Side-chain substitutions in a minibinder against a Clostridium PemK/MazF family toxin

Target sequence: MKFKRNFYKGKVYKGDIFYANLGKRKQGSEQQGIRPVAILQNFGSSFVVAPMTSQVKNKMKVHTEIENSCLEKPSTILLEQITTIYRHQLSEKKGTLTNNEIKRLNRALVISLGLI

Starting binder sequence: SVKEIGREFIKEVKKAKSVEEMQKLKDKWKKILLAEMKKRKNEKEKWKGIYDYLSVLAAFDRTVFKFKNQ

The two are predicted to dock like this:
């Protein structure tokens, strides 16, 4: 391995889990810094993502708990913190949500938006 | 459609004079966009509507980013 690029250059799919640099822009309770994120949509040079955390925050029904083995700890997808990032913010691909995890995420999205 | 409503929303956001005003527009238009998505009858159309909604939110975020970096 000669060079490790500053950011991920490969293909990105919905349901992928990446470490991404969310920067310092978020206020208050929003996730900052290099954090795991779930890819919700790929627009080529930009992506809609939801941050993930291993910290337990059981107060919100919009959270989706994930026990994916590609992360060392059980993690929660924070749908209330959905944000857009650019390709240069993606650093390392950790894995991909399973089909069952994607189904749970989709149902959580429907609930969080008040569609059921 | 969610895409058509989203385009009007983004045109309004681009006229805003501050990030605070952009956020107020997002709060207002978010309700309108969600109401439009609820018109979808079946689950496949609802899923498409959700992804259309996410695309509008991404356009908003990009617009805010460009404003802050002018």
């Amino acid at each position: 391995m000669k060079f490790k690029r500053n950011f991920y250059k490969g293909k990105v799919y919905k349901g992928d889990i990446f470490y991404a640099n969310l920067g310092k822009r978020k206020q208050g309770s929003e996730q900052q810094g290099i954090r795991p994120v779930a890819i919700l949509q790929n627009f080529g040079s930009s992506f809609v993502v939801a941050p993930m955390t291993s910290q337990v925050k059981n107060k919100m029904k919009v959270h989706t708990e994930i026990e994916n083995s590609c992360l060392e700890k059980p993690s929660t997808i924070l749908l209330e913190q959905i944000t857009t990032i650019y390709r240069h913010q993606l650093s390392e691909k950790k894995g991909t949500l399973t089909n069952n995890e994607i189904k749970r995420l989709n149902r959580a999205l429907v609930i969080s938006l008040g569609l059921i | 459609s969610v895409k058509e409503i989203g385009r009007e929303f983004i045109k309004e956001v681009k006229k805003a004079k501050s990030v605070e005003e952009m956020q107020k527009l997002k709060d207002k238009w978010k309700k309108i966009l969600l109401a439009e998505m609820k018109k979808r009858k079946n689950e496949k159309e609802k899923w498409k509507g959700i992804y259309d909604y996410l695309s509008v939110l991404a356009a908003f975020d990009r617009t805010v980013f460009k404003f802050k970096n002018q």

The target was a PemK/MazF family toxin from a type II toxin-antitoxin system of Clostridium, and the binder was a helical protein of 70 residues. None of these binders was made or assayed, so every structure and every effect on binding is a prediction.

The site had two parts. One was the target's C-terminal helix and the loop after it, where binder W47 lay against target N106 and V110, binder L34, M37, I50 and Y53 gathered around target L113, and binder K38 hydrogen-bonded to the backbone of target G114. The other was mostly sheet. There the binder's third helix placed Y51 by target Q41, S55 and A58 by target F43, and D61, R62 and F65 by target T84, S46 and Y86, respectively. Each candidate was built from and compared with the best design so far, called the parent.

The first candidate changed I to L at position 50, in the third helix, and came out ahead in the prediction. Isoleucine had rested on target V110 and L113, whereas leucine met target L109. The two side chains are the same size, so moving the branch away from the backbone probably gave a better fit to this nonpolar face. The candidate became the parent.

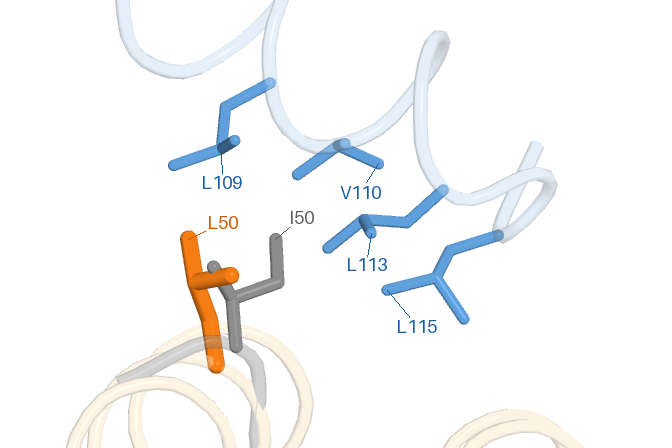
I to L at position 50 beside target L109, V110, L113 and L115, with the old side chain gray, the new one orange and target residues blue. Here and below, any dashes link polar atoms that lie close in one sampled model; the text counts only contacts that most of the models share.

L to M at position 50, together with L to F at position 54, was computed to be strongly unfavorable. In the parent, these leucines touched target L109 and F43, respectively. The candidate could not be placed reliably on the target, leaving no new contacts to interpret. A more flexible chain at 50 or a bulkier ring at 54 may have spoiled the fit, and both leucines were kept.

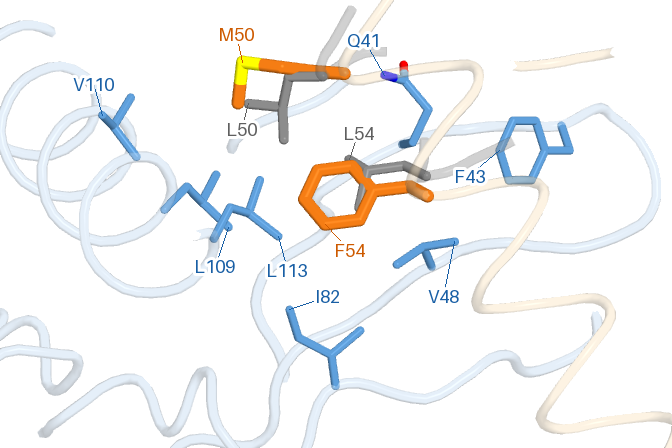
L to M at position 50 and L to F at position 54, with target F43, V48, I82, L109 and L113.

With M to I at position 37 and W to L at position 47, the modelled interface improved greatly. Both new residues kept their predecessors' partners: target L115 for position 37 in the second helix, and target N106 and V110 for position 47 in the third. Nearby, binder E43 gained a salt bridge to target R107, and binder K46 settled against target L115 and hydrogen-bonded to its backbone. Binder K38 lost its bond to target G114, and binder Y51 and L54 left target F43. Removing the large indole may have let the helix sit differently, although neither substitution was tested alone. Both were carried forward.

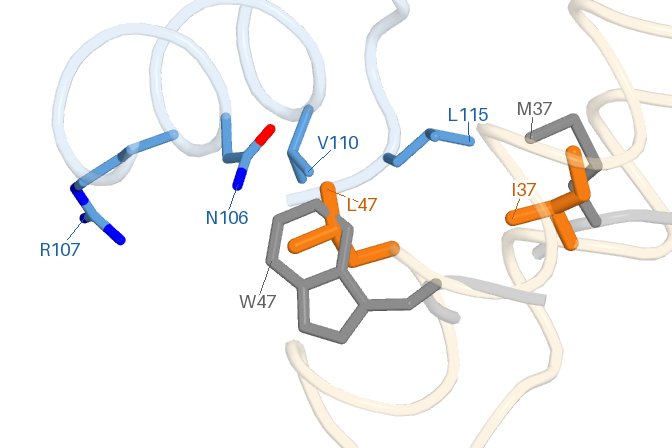
M to I at position 37 and W to L at position 47, with target N106, R107, V110 and L115.

L to N at position 47 and F to L at position 65 made the modelled interaction much weaker. Asparagine only grazed target N106 and V110, and the salt bridge to target R107 disappeared. Near the binder's C terminus, leucine still reached target Y86. An amide is a poor partner for valine, which suggests trouble at 47, but losing the ring at 65 may also have mattered. The parent was retained.

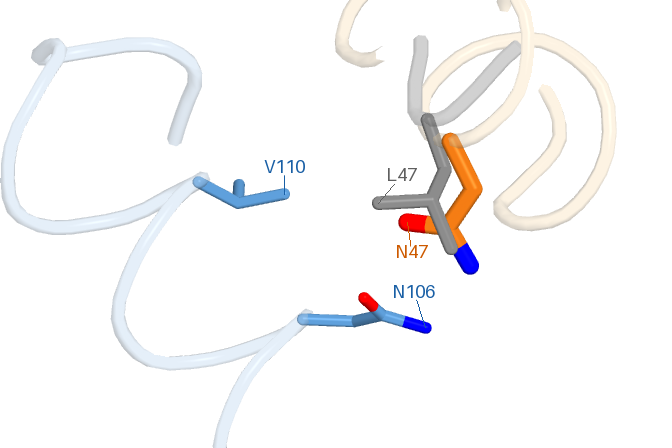
L to N at position 47, facing target N106 and V110.

A candidate carrying I to F at position 37 and R to K at position 62 fell far behind in the prediction and was dropped. Phenylalanine did not hold isoleucine's contact with target L115. Lysine lost arginine's hydrogen bond to target S46 and merely brushed target Y86. Both parts of the site were disturbed, and either loss could have contributed.

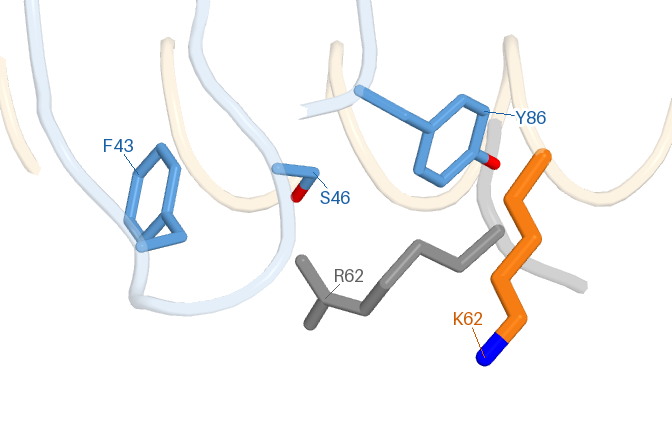
R to K at position 62, near target F43, S46 and Y86.

A to N at position 58 and R to I at position 62 were together computed to be favorable. Alanine had touched only target F43. Asparagine kept that contact, reached target V48 and hydrogen-bonded to target S46 and T84, while isoleucine gave up arginine's bond and made only glancing contact. Position 58 thus appeared to take over the polar role of 62 while filling more space against the sheet. This pair entered the parent.

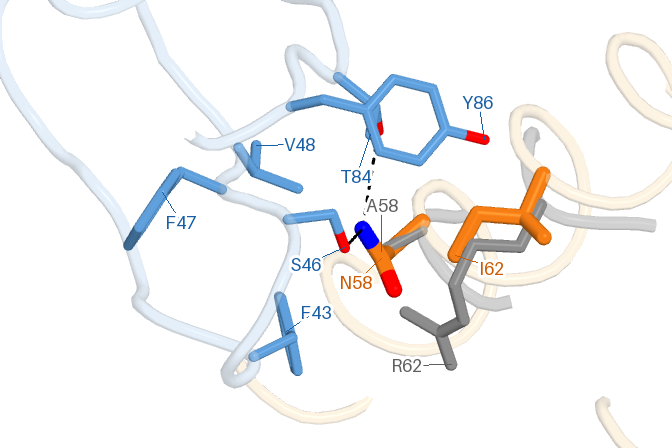
A to N at position 58 and R to I at position 62, with target F43, S46, V48, T84 and Y86.

After L to P at position 54 and N to D at position 58, the modelled interface deteriorated severely. The parent's leucine had lain on target L40, and its asparagine had bonded to target S46 and T84, but the candidate yielded no dependable complex. Proline tends to break a helix, and aspartate brings a charge that is costly to bury. Either could account for the result, and neither was kept.

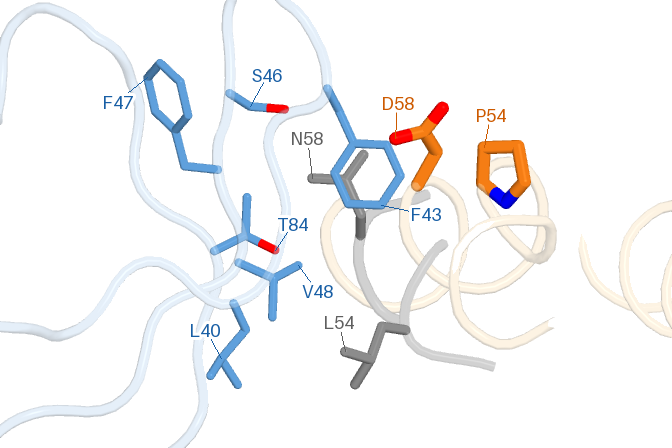
L to P at position 54 and N to D at position 58, overlaid on the parent's pose near target L40, F43, S46 and T84.

L to R at position 47 with L to Q at position 54 came out far behind in the prediction. These leucines had contacted target N106 and L40, respectively. How the candidate would sit was uncertain, so contacts could not explain the outcome, though making a nonpolar helix face charged and polar was a plausible cause. The parent stood.

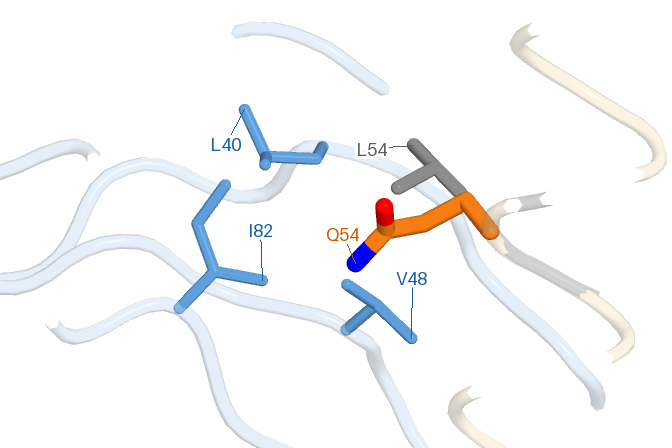
L to Q at position 54, superimposed on the parent's pose beside target L40, V48 and I82.

Changing K to R at position 38 and N to I at position 58 weakened the modelled interaction greatly. In the second helix, arginine preserved lysine's contact with target L115 and added a hydrogen bond to the backbone of target G114. Isoleucine nestled among target F43, S46, F47 and V48 but could not replace asparagine's hydrogen bonds. Covering target hydroxyls without offering them a partner was the likelier cost, although the substitutions were not separated. Both were discarded.

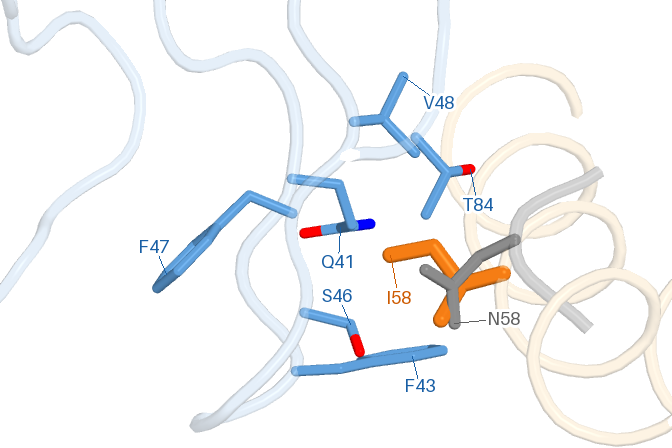
N to I at position 58, among target F43, S46, F47, V48 and T84.

L to E at position 34 and K to Y at position 38, both in the second helix, were computed to be highly unfavorable. The original residues had both touched target L115, with leucine also covering target L113. No trustworthy arrangement emerged for the candidate, which was set aside. A carboxylate would probably suit those target leucines poorly, though tyrosine's part remained unknown.

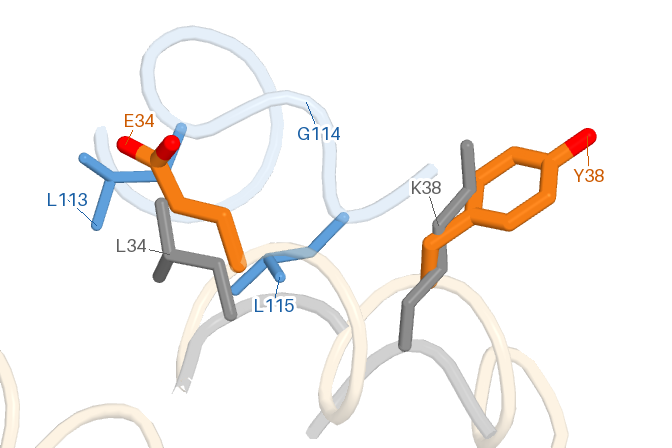
L to E at position 34 and K to Y at position 38, placed on the parent's pose by target L113, G114 and L115.

The next candidate combined L to V at position 50, Y to F at position 51 and N to H at position 58, and the modelled interaction became stronger. Valine retained only target L113 from leucine's broader patch. Phenylalanine shed tyrosine's hydrogen bonds to target K14 and N106, lay against target Q41 and L109, and bonded through its backbone to that glutamine. Histidine kept the bond to target S46 while resting on target F43, V48 and T84, plausibly because its ring offers both a flat surface and polar atoms. Binder L54 also shifted from target L40 to I82, and binder S55 gained a hydrogen bond to target Q41. The credit could not be divided, and all three substitutions passed into the parent.

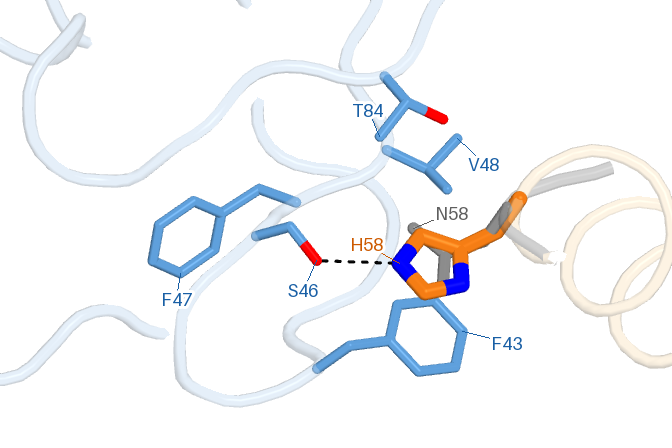
N to H at position 58, with target F43, S46, F47, V48 and T84.

E to R at position 43, early in the third helix, left the prediction essentially unchanged. The salt bridge to target R107 gave way to neighboring positive charges, yet arginine still lay along that residue and also touched target V110. Either the bridge was worth little or the added packing offset its loss. The parent kept glutamate.

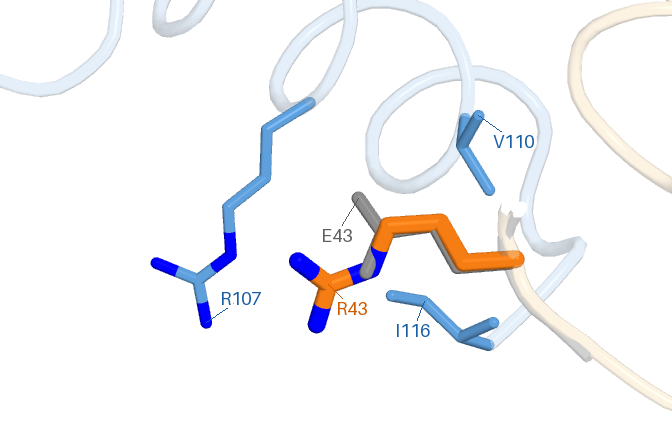
E to R at position 43, beside target R107, V110 and I116.

L to I at position 47 with F to Y at position 51 came out about level with the parent in the prediction. Isoleucine held target N106 but lost target V110. Tyrosine recovered its hydrogen bonds to target K14 and N106, while binder S55 lost its bond to target Q41. New hydrogen bonds replace bonds to water, which may explain why no net gain appeared. Neither substitution was adopted.

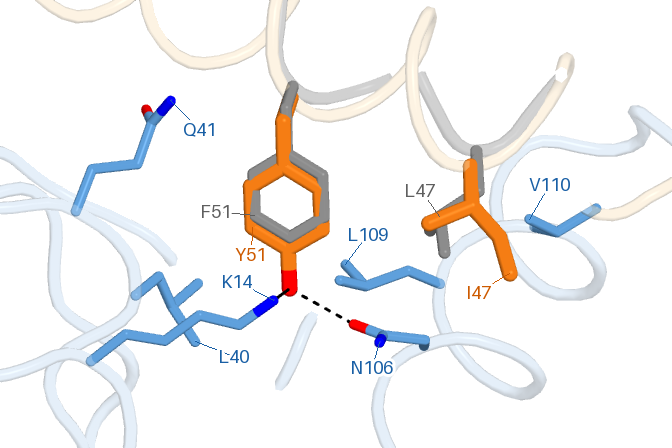
L to I at position 47 and F to Y at position 51, with target K14, Q41, N106, L109 and V110.

With I to Y at position 37 and E to V at position 43, the modelled interface deteriorated. Tyrosine still touched target L115, but valine lost target R107 and found no lasting partner. The hydrogen bonds from binder F51 and S55 to target Q41 also vanished. Since arginine had been tolerated at 43, reach may have mattered more there than charge, though tyrosine could share the blame. The parent was unchanged.

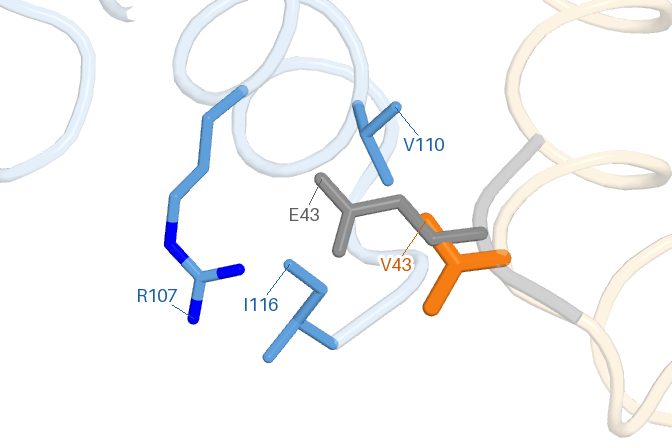
E to V at position 43, near target R107, V110 and I116.

L to F at position 34, F to Q at position 51 and D to Y at position 61 put the next candidate far behind in the prediction. Position 34 kept target L113 but lost target L115. Glutamine preserved the backbone bond to target Q41 without the ring's packing, and tyrosine touched target T84 without aspartate's hydrogen bonds to its side chain and backbone. Each substitution removed something potentially useful, and none was retained.

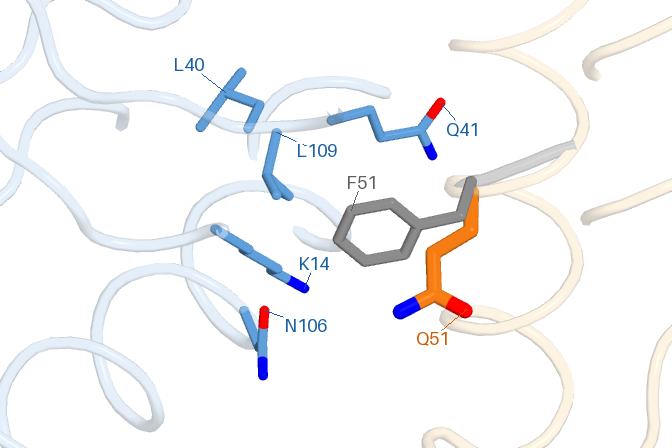
F to Q at position 51, with target K14, L40, Q41, N106 and L109.

V to F at position 50 was computed to be unfavorable. The ring kept target L113 and added target L109, but binder L34 lost target L113 and L115, and binder I37 moved from target L115 to L113. The larger side chain seemed to gain its own contact at the expense of the second helix, and valine stayed.

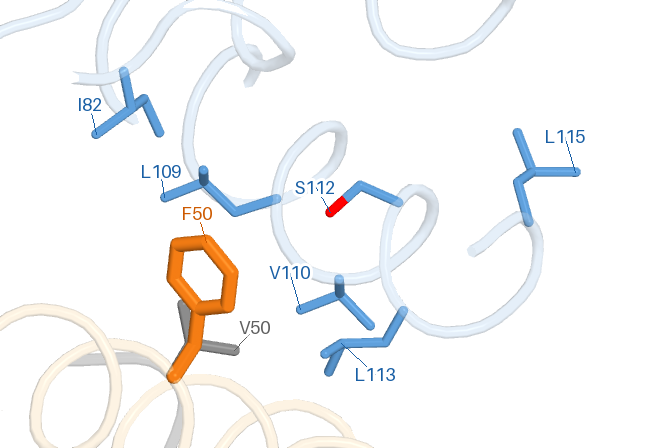
V to F at position 50, among target I82, L109, V110, L113 and L115.

F to L at position 51 made no appreciable difference to the modelled interaction. Leucine kept the backbone bond to target Q41 but lost the ring's packing on target Q41 and L109. Binder S55 lost its bond to that glutamine, while binder L54 moved against it, perhaps in compensation. An aromatic ring therefore seemed dispensable here, although the parent kept phenylalanine.

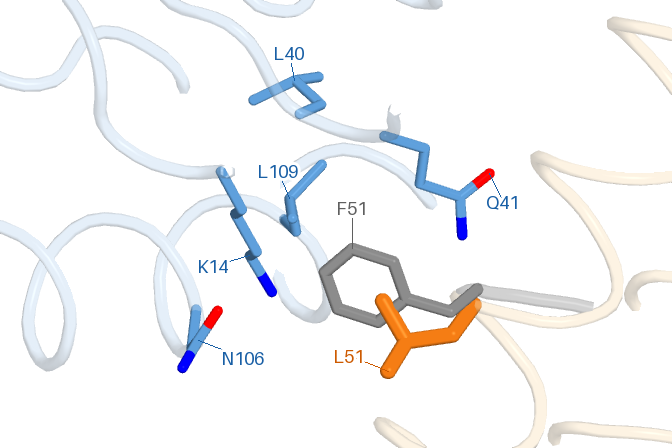
F to L at position 51, with target K14, L40, Q41, N106 and L109.

The best design overall carried I37, L47, V50, F51, H58 and I62 in place of the starting residues. It came out far ahead of the start in the prediction, and its interface was modelled with confidence.

Final binder sequence: SVKEIGREFIKEVKKAKSVEEMQKLKDKWKKILLAEIKKRKNEKEKLKGVFDYLSVLHAFDITVFKFKNQ

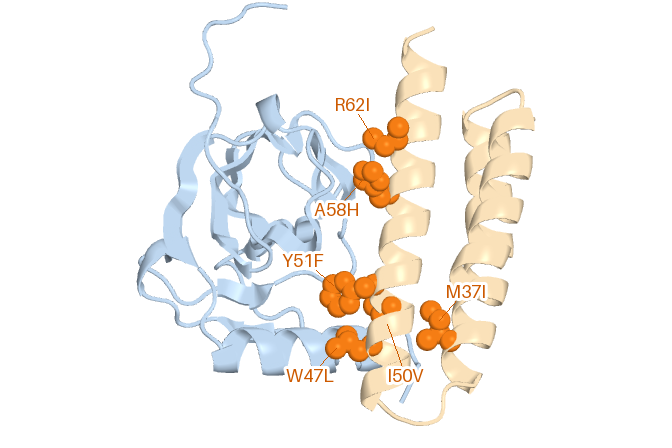
The whole final complex, with the target pale blue, the binder pale orange and the side chains that differ from the start as orange spheres.

Against the target's C-terminal helix and loop, the predictions favored moderately sized aliphatic side chains at binder positions 34, 37, 47 and 50, covering target V110, L113 and L115 with support from binder K46 and Y53. Binder position 43 accepted a long side chain of either charge beside target R107. Near the middle of the interface, phenylalanine, tyrosine or leucine served at binder position 51, and every favored candidate kept leucine at 54.

Against the sheet, the predictions favored histidine or asparagine at binder position 58, each able to lie on target F43 and V48 while hydrogen-bonding to target S46. The best design also kept binder D61 bonded to target T84, with binder I62 and F65 on target Y86. The predictions argued against a bulky ring at binder position 50. Less certainly, because these substitutions came in combinations, they also argued against charged or amide side chains at 34, 47, 51 and 54, proline or phenylalanine at 54, aromatic rings at 37 and 61, and a purely nonpolar or acidic residue at 58.